Interviewer: The target is a bacterial XRE family transcriptional regulator: MAVTYNRDQIRAALAITDPAVSSFLDLQTGNVVSITEGDQSPANQELSVLIMKSYGDRFRYIPGGNPAADDAAVSAWLENEGLT

The starting nanobody is: EVQLVESGGRLVRTGGSLRLSCAASGRTSSIVPVGWFRQAPGKEREVVAAIHLESDLKWHADFVKGRFTISRDNAKNTVYLQMNSLKPEDTAVYYCAATRAGVEGASEYAYWGQGTQVTVSS

Structure prediction before any mutation:
């Protein structure tokens, strides 16, 4: 696989404490995308649909709630997801 | 591992409503998206709706939008499919299916129930 995952974006996603925000690694681009519960903008709704239609093969959920997340936390999450 | 059991399928009249349940047991902490699929005789199995249990994101196929709603209980052990305004073309065996983090492929759902029959009469 030639795609490089953006570790800084993954770290930031791990550190999100807002329960309304859900983050996903896009395996096709290597970048993190986020959606916000209650955001009814067309962009948020369209992204939500894309994530669900392409889940598993393209998107992986990044749990939040670790405000102290560092590079070791990123590596641990990647290993747990089998993305190393 | 994970065992899935569908229930709630029965005969209903056109315009009726029905709620299907998918009870998960075993190592359920590893099932993240759960989907409902259906298969009519002689046809390919098709996805009806799916839910991502951790984020509560939901998706519904266009052919059921506004009529079917996927949901789950607070413990994330049971997934529901509420089916309203039923039509004869909704007649099928309905399956729930689940995947785990790290179990991937083109047909990505690793765990399948045995199915529950829904029949919609004219």
């Amino acid at each position: 696989m030639a795609v490089t995952y953006n570790r800084d974006q993954i770290r930031a996603a791990l550190a999100i404490t807002d329960p309304a925000v859900s983050s996903f690694l896009d395996l096709q681009t290597g970048n993190v995308v986020s959606i916000t519960e209650g955001d009814q903008s067309p962009a948020n709704q369209e992204l939500s649909v894309l994530i669900m239609k392409s889940y598993g093969d393209r998107f992986r959920y990044i749990p939040g709630g670790n405000p102290a997340a560092d590079d070791a936390a990123v590596s641990a999450w990647l290993e747990n997801e089998g993305l190393t | 591992e994970v065992q899935l059991v569908e229930s709630g399928g029965r005969l209903v009249r056109t315009g009726g409503s029905l709620r299907l349940s998918c009870a998960a047991s075993g190592r359920t902490s590893s099932i993240v998206p759960v989907g409902w699929f259906r298969q009519a005789p002689g046809k390919e199995r098709e996805v009806v709706a799916a839910i991502h249990l951790e984020s509560d994101l939901k998706w519904h196929a266009d052919f059921v939008k506004g009529r079917f709603t996927i949901s789950r209980d607070n413990a994330k052990n049971t997934v529901y499919l509420q089916m309203n305004s039923l039509k004869p073309e909704d007649t099928a065996v309905y399956y729930c299916a689940a995947t785990r983090a790290g179990v991937e492929g083109a047909s990505e759902y690793a765990y399948w129930g045995q199915g529950t029959q829904v029949t919609v009469s004219s």

Designer: All structures and outcomes here are computed predictions, not measurements.

Interviewer: The first trial makes E104G and E108Q in the binder's CDR3, numbering sequentially along the chain. E104 has no steady partner, and E108 sits near the like-charged target D57. What happens?

Designer: It ranks lower, so the start remains the reference, our best design so far. No reliable pose emerges, and neither replacement can be blamed alone.

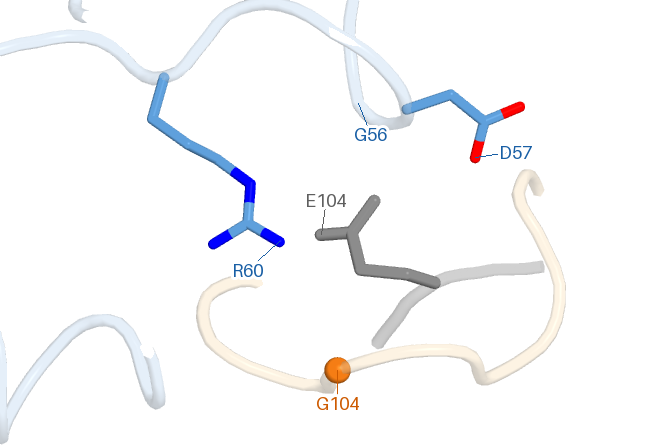
E104G overlaid on the reference pose, with the old side chain gray, the new residue orange and target G56, D57 and R60 blue. Here and below, any dashes link polar atoms that lie close in one sampled model; the text goes by what most predictions agree on, which may be fewer bonds.

Interviewer: What about S55W with K58F in CDR2? S55 grazes target S22, F24 and Y61, while K58 grazes target M52.

Designer: The pair ranks lower, with an uncertain placement. Two aromatic rings may need more room than these positions offer.

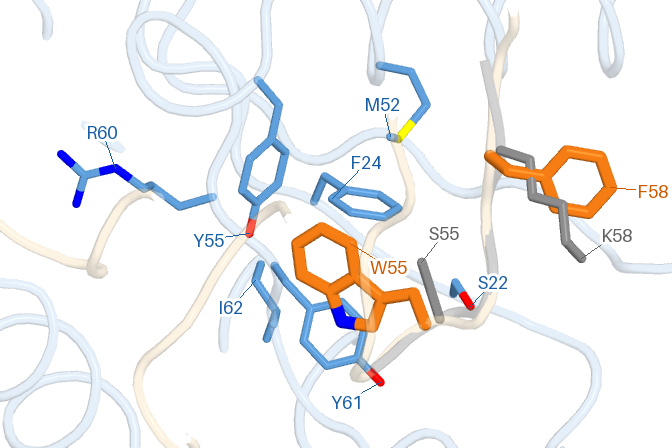
S55W and K58F on the reference pose, near target S22, F24, M52 and Y61.

Interviewer: Next come P33A and G105S. In CDR1, P33 rests against target Y55, while G105 in CDR3 makes no lasting contact.

Designer: This ranks lower and has no dependable pose. Alanine may cover less of the tyrosine, though the serine could also matter.

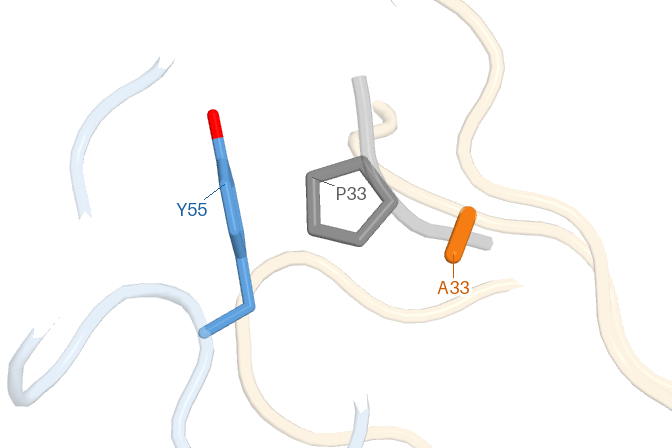
P33A beside target Y55.

Interviewer: L57 in CDR2 nestles among target F24, I35, I51 and M52. How does L57R fare?

Designer: It ranks lower, and the binder's position becomes unclear. That target patch is hydrophobic, so burying a charge there is probably costly.

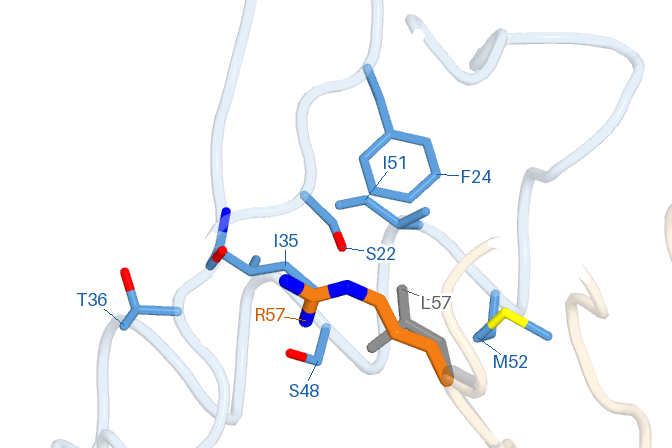
L57R on the reference pose, among target F24, I35, I51 and M52.

Interviewer: And D56R, at a CDR2 position with no consistent target contact?

Designer: It ranks about level, and the reference stays. R56 forms a salt bridge with target E37, while binder L57 gains contact with target S48, and binder W59 with target V49. The cost of taking charges out of water may cancel the benefit.

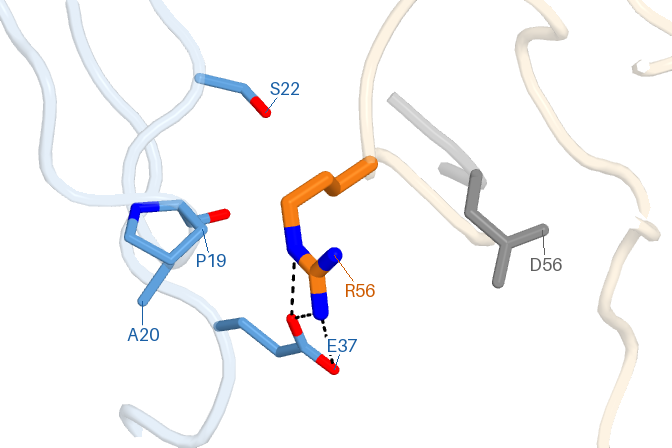
D56R with target P19, A20, S22 and E37.

Interviewer: Binder H52, in CDR2, lies against target M52, Y55 and Y61 and hydrogen-bonds to that Y55. What does H52L do?

Designer: The variant ranks lower, without a trustworthy pose. Leucine offers neither a flat ring nor a side-chain hydrogen bond, and either loss could matter.

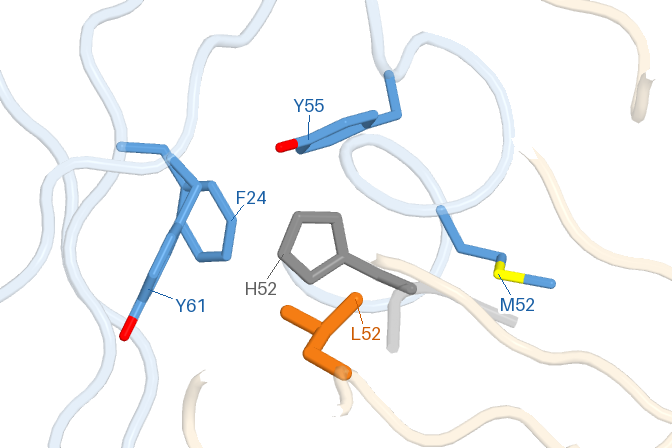
H52L among target F24, M52, Y55 and Y61.

Interviewer: How about S55R, replacing the binder serine that skims target S22, F24 and Y61?

Designer: Arginine ranks lower and leaves the placement unresolved. A long, charged side chain may fit poorly beside those aromatic rings.

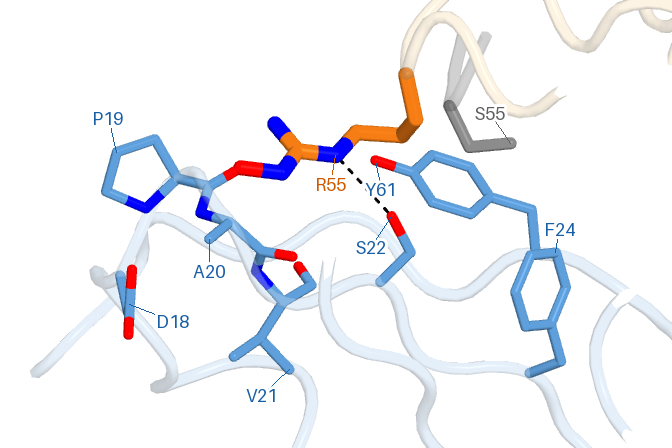
S55R near target S22, F24 and Y61.

Interviewer: Now L57I comes with A101G. L57 occupies the hydrophobic patch around target F24, and A101 in CDR3 has no regular partner.

Designer: This ranks far higher and becomes the reference, with both replacements carried forward. I57 contacts target F24, I35, S48 and M52, and G101 brushes target Y55 and G56. Isoleucine's branching may fit better, or glycine may let CDR3 settle closer. The trial cannot separate these effects.

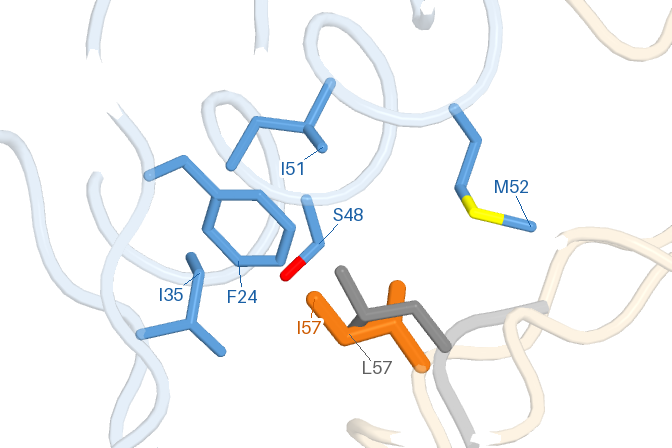
L57I among target F24, I35, S48, I51 and M52.

Interviewer: What of G101E with G102D? G101 has those light contacts, and G102 shares a backbone-to-backbone hydrogen bond with target Y55.

Designer: Together they rank far lower, with no convincing pose. Glycine permits tight turns and close approach, which two acidic side chains could obstruct.

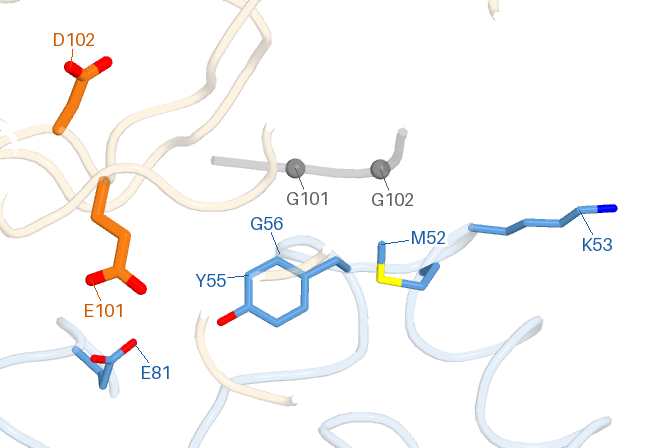
G101E and G102D on the reference pose, near target K53, Y55 and G56.

Interviewer: Binder I51, in CDR2, only just reaches target M52. What happens with I51F?

Designer: It ranks far lower and cannot be placed reliably. So slight a contact doesn't explain that; perhaps the ring disturbs the nanobody's own packing.

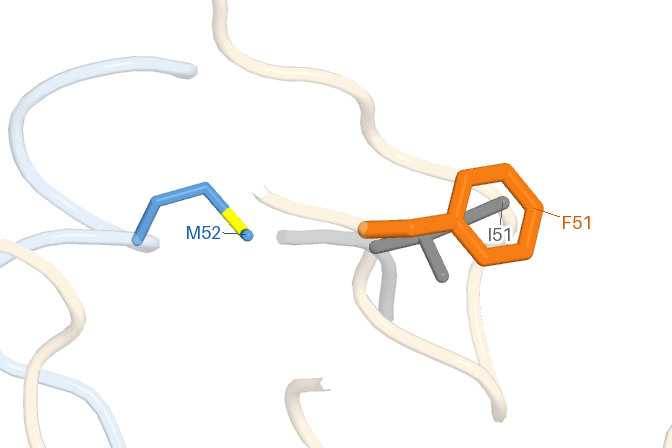
I51F beside target M52.

Interviewer: The next trial pairs W59Y with G102F. W59 in CDR2 leans on target M52, and G102 has its backbone bond to target Y55.

Designer: That combination ranks far lower, its pose in doubt. Tyrosine may cover less of the methionine, or phenylalanine may push the backbones apart.

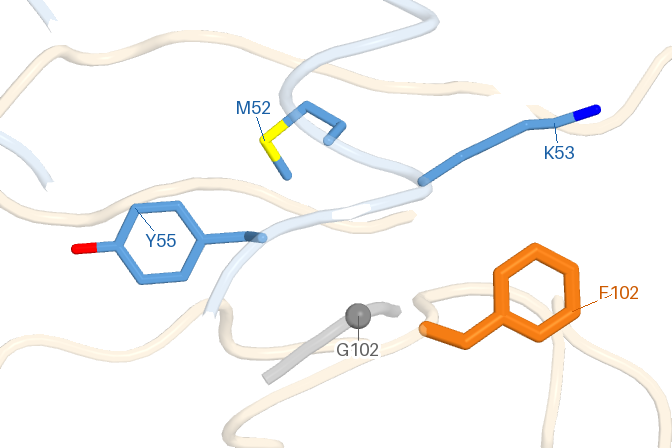
G102F with target M52, K53 and Y55.

Interviewer: And H52N? In this reference, the histidine touches target F24, M52, Y55 and Y61 and keeps its hydrogen bond.

Designer: Asparagine ranks far lower, with no clear arrangement. It can form hydrogen bonds, so polarity alone seems insufficient without histidine's shape and reach.

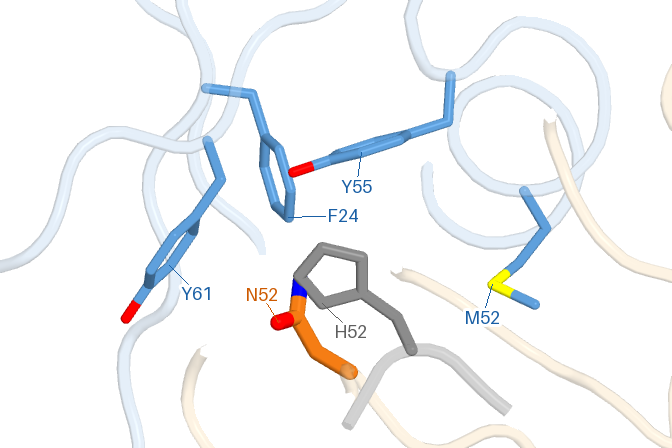
H52N among target F24, M52, Y55 and Y61.

Interviewer: How does P33I do, replacing the CDR1 proline that rests on target Y55?

Designer: It ranks far higher and is kept in the new reference. I33 rests on the same tyrosine, so the partner alone doesn't explain the gain. A larger hydrophobic side chain may cover the ring better, which would also fit the lower rank of the pair containing P33A.

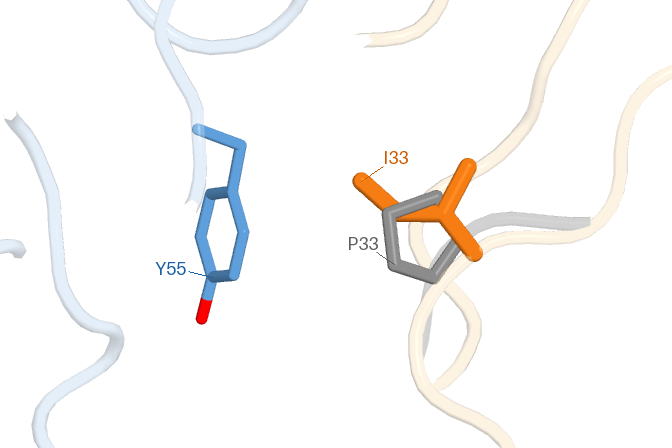
P33I beside target Y55.

Interviewer: Now H52M joins E104D. H52 contacts target M52, Y55 and Y61, while E104 by now lies against target K53 and forms a salt bridge with it.

Designer: The result ranks far lower and lacks a settled pose. Methionine cannot reproduce histidine's hydrogen bonding, and aspartate may fall short of the lysine. Either could be responsible.

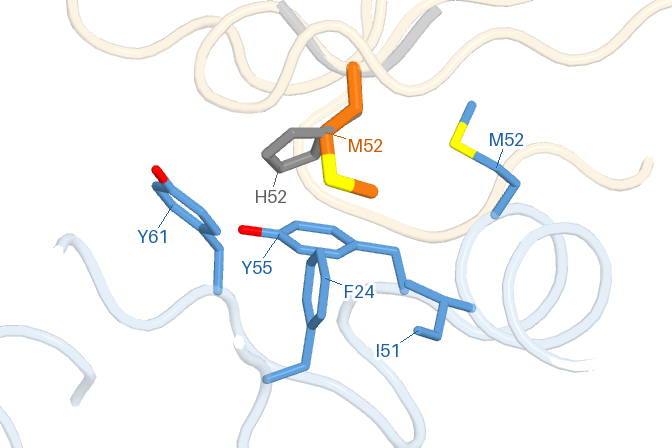
H52M among target F24, M52, Y55 and Y61.

Interviewer: Binder S55 now sits against target Y61. What does S55F bring?

Designer: A far lower rank, and an uncertain placement. Taken with the arginine and tryptophan variants, this suggests there is little room here.

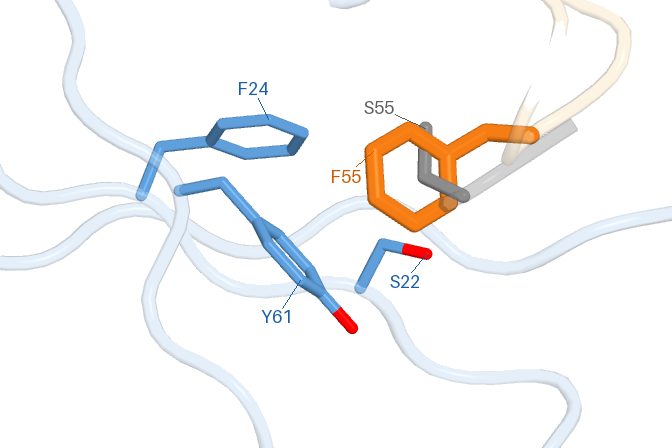
S55F with target S22, F24 and Y61.

Interviewer: What about I51W with V103L? Binder I51 grazes target M52, while V103 in CDR3 presses against that methionine and hydrogen-bonds to it, backbone to backbone.

Designer: They rank far lower, and no dependable pose results. Tryptophan may crowd the nanobody, as suspected for I51F, or leucine may shift the backbone pairing.

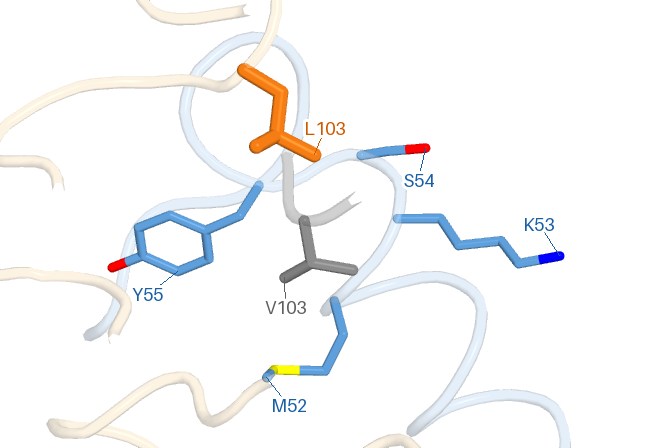
V103L on the reference pose, near target M52, K53 and Y55.

Interviewer: Next are I57Y and G101A. I57 contacts target F24, I35 and M52, and G101 lightly meets target Y55.

Designer: This variant ranks far lower, with its orientation unresolved. Tyrosine may be too large for the patch, and restoring alanine may hinder CDR3. Again, the two positions change together.

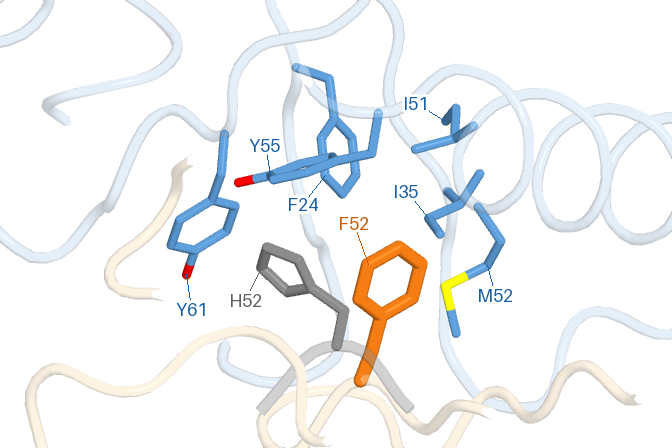
H52F among target F24, M52, Y55 and Y61.

Interviewer: Placed just before that pair in the series is H52F alone, replacing the histidine that hydrogen-bonds to target Y55. How does it compare with the same reference?

Designer: It ranks far lower, with no reliable pose. Phenylalanine keeps a ring but loses the hydrogen bond, so histidine probably matters for both. As with the I57Y variant, an aromatic ring is no guarantee of fit.

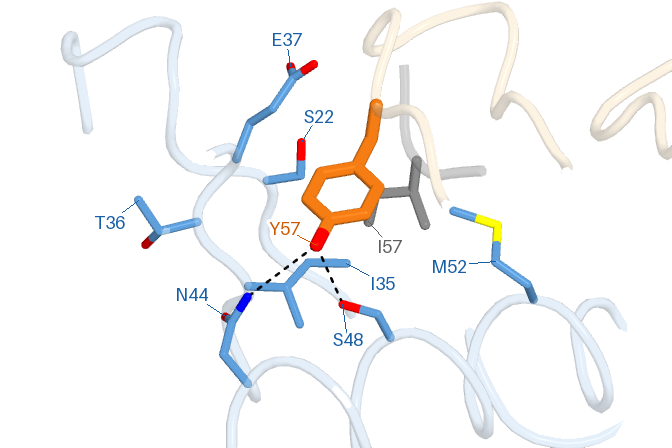
I57Y near target I35, S48 and M52.

Interviewer: And W59D with E104D? W59 spreads across target V49, M52 and K53, and E104 has its salt bridge to that lysine.

Designer: The pair ranks far lower. D59 still touches target M52 and forms its own salt bridge with target K53, but loses target V49, while D104 hardly reaches the lysine. The new charge pair apparently cannot make up for the lost packing and the original bridge.

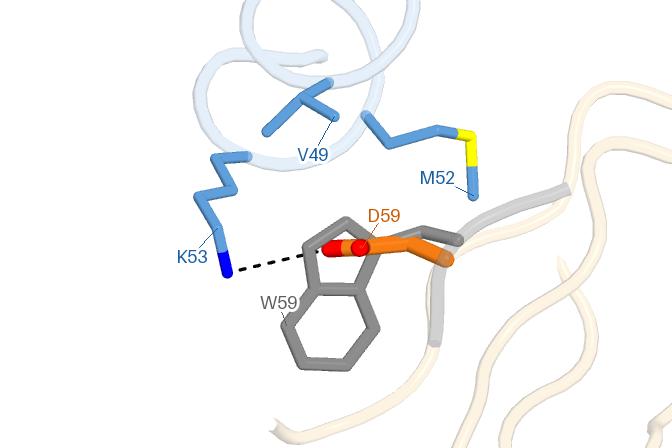
W59D with target V49, M52 and K53.

Interviewer: Which design ranks highest overall?

Designer: The one carrying P33I, L57I and A101G, which ranks far higher than the start and has a confidently predicted interface: EVQLVESGGRLVRTGGSLRLSCAASGRTSSIVIVGWFRQAPGKEREVVAAIHLESDIKWHADFVKGRFTISRDNAKNTVYLQMNSLKPEDTAVYYCAATRGGVEGASEYAYWGQGTQVTVSS

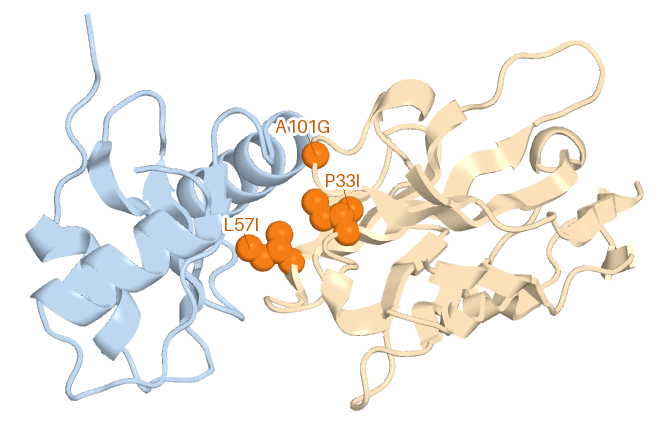
The final complex, with the target pale blue, the binder pale orange and the replacements P33I, L57I and A101G as orange spheres.

Interviewer: What does this target want from a binder?

Designer: The predictions favor close hydrophobic packing around target M52 and Y55. Binder V32 and I33 cover that tyrosine, binder I57 fits against target F24, I35 and M52, and binder W59 spans target V49, M52 and K53. At binder position 52, histidine outranks every alternative tried, probably by combining a ring with a hydrogen bond.

They also favor a small residue at binder position 55 and glycines at 101 and 102. In CDR3, the G102 and V103 backbones pair with the target's, and E104 reaches target K53, though the evidence for this loop comes from paired replacements. The predictions argue against bulk at binder positions 51, 55 and 102, against charge at 57, and against assuming that a new salt bridge makes a better design.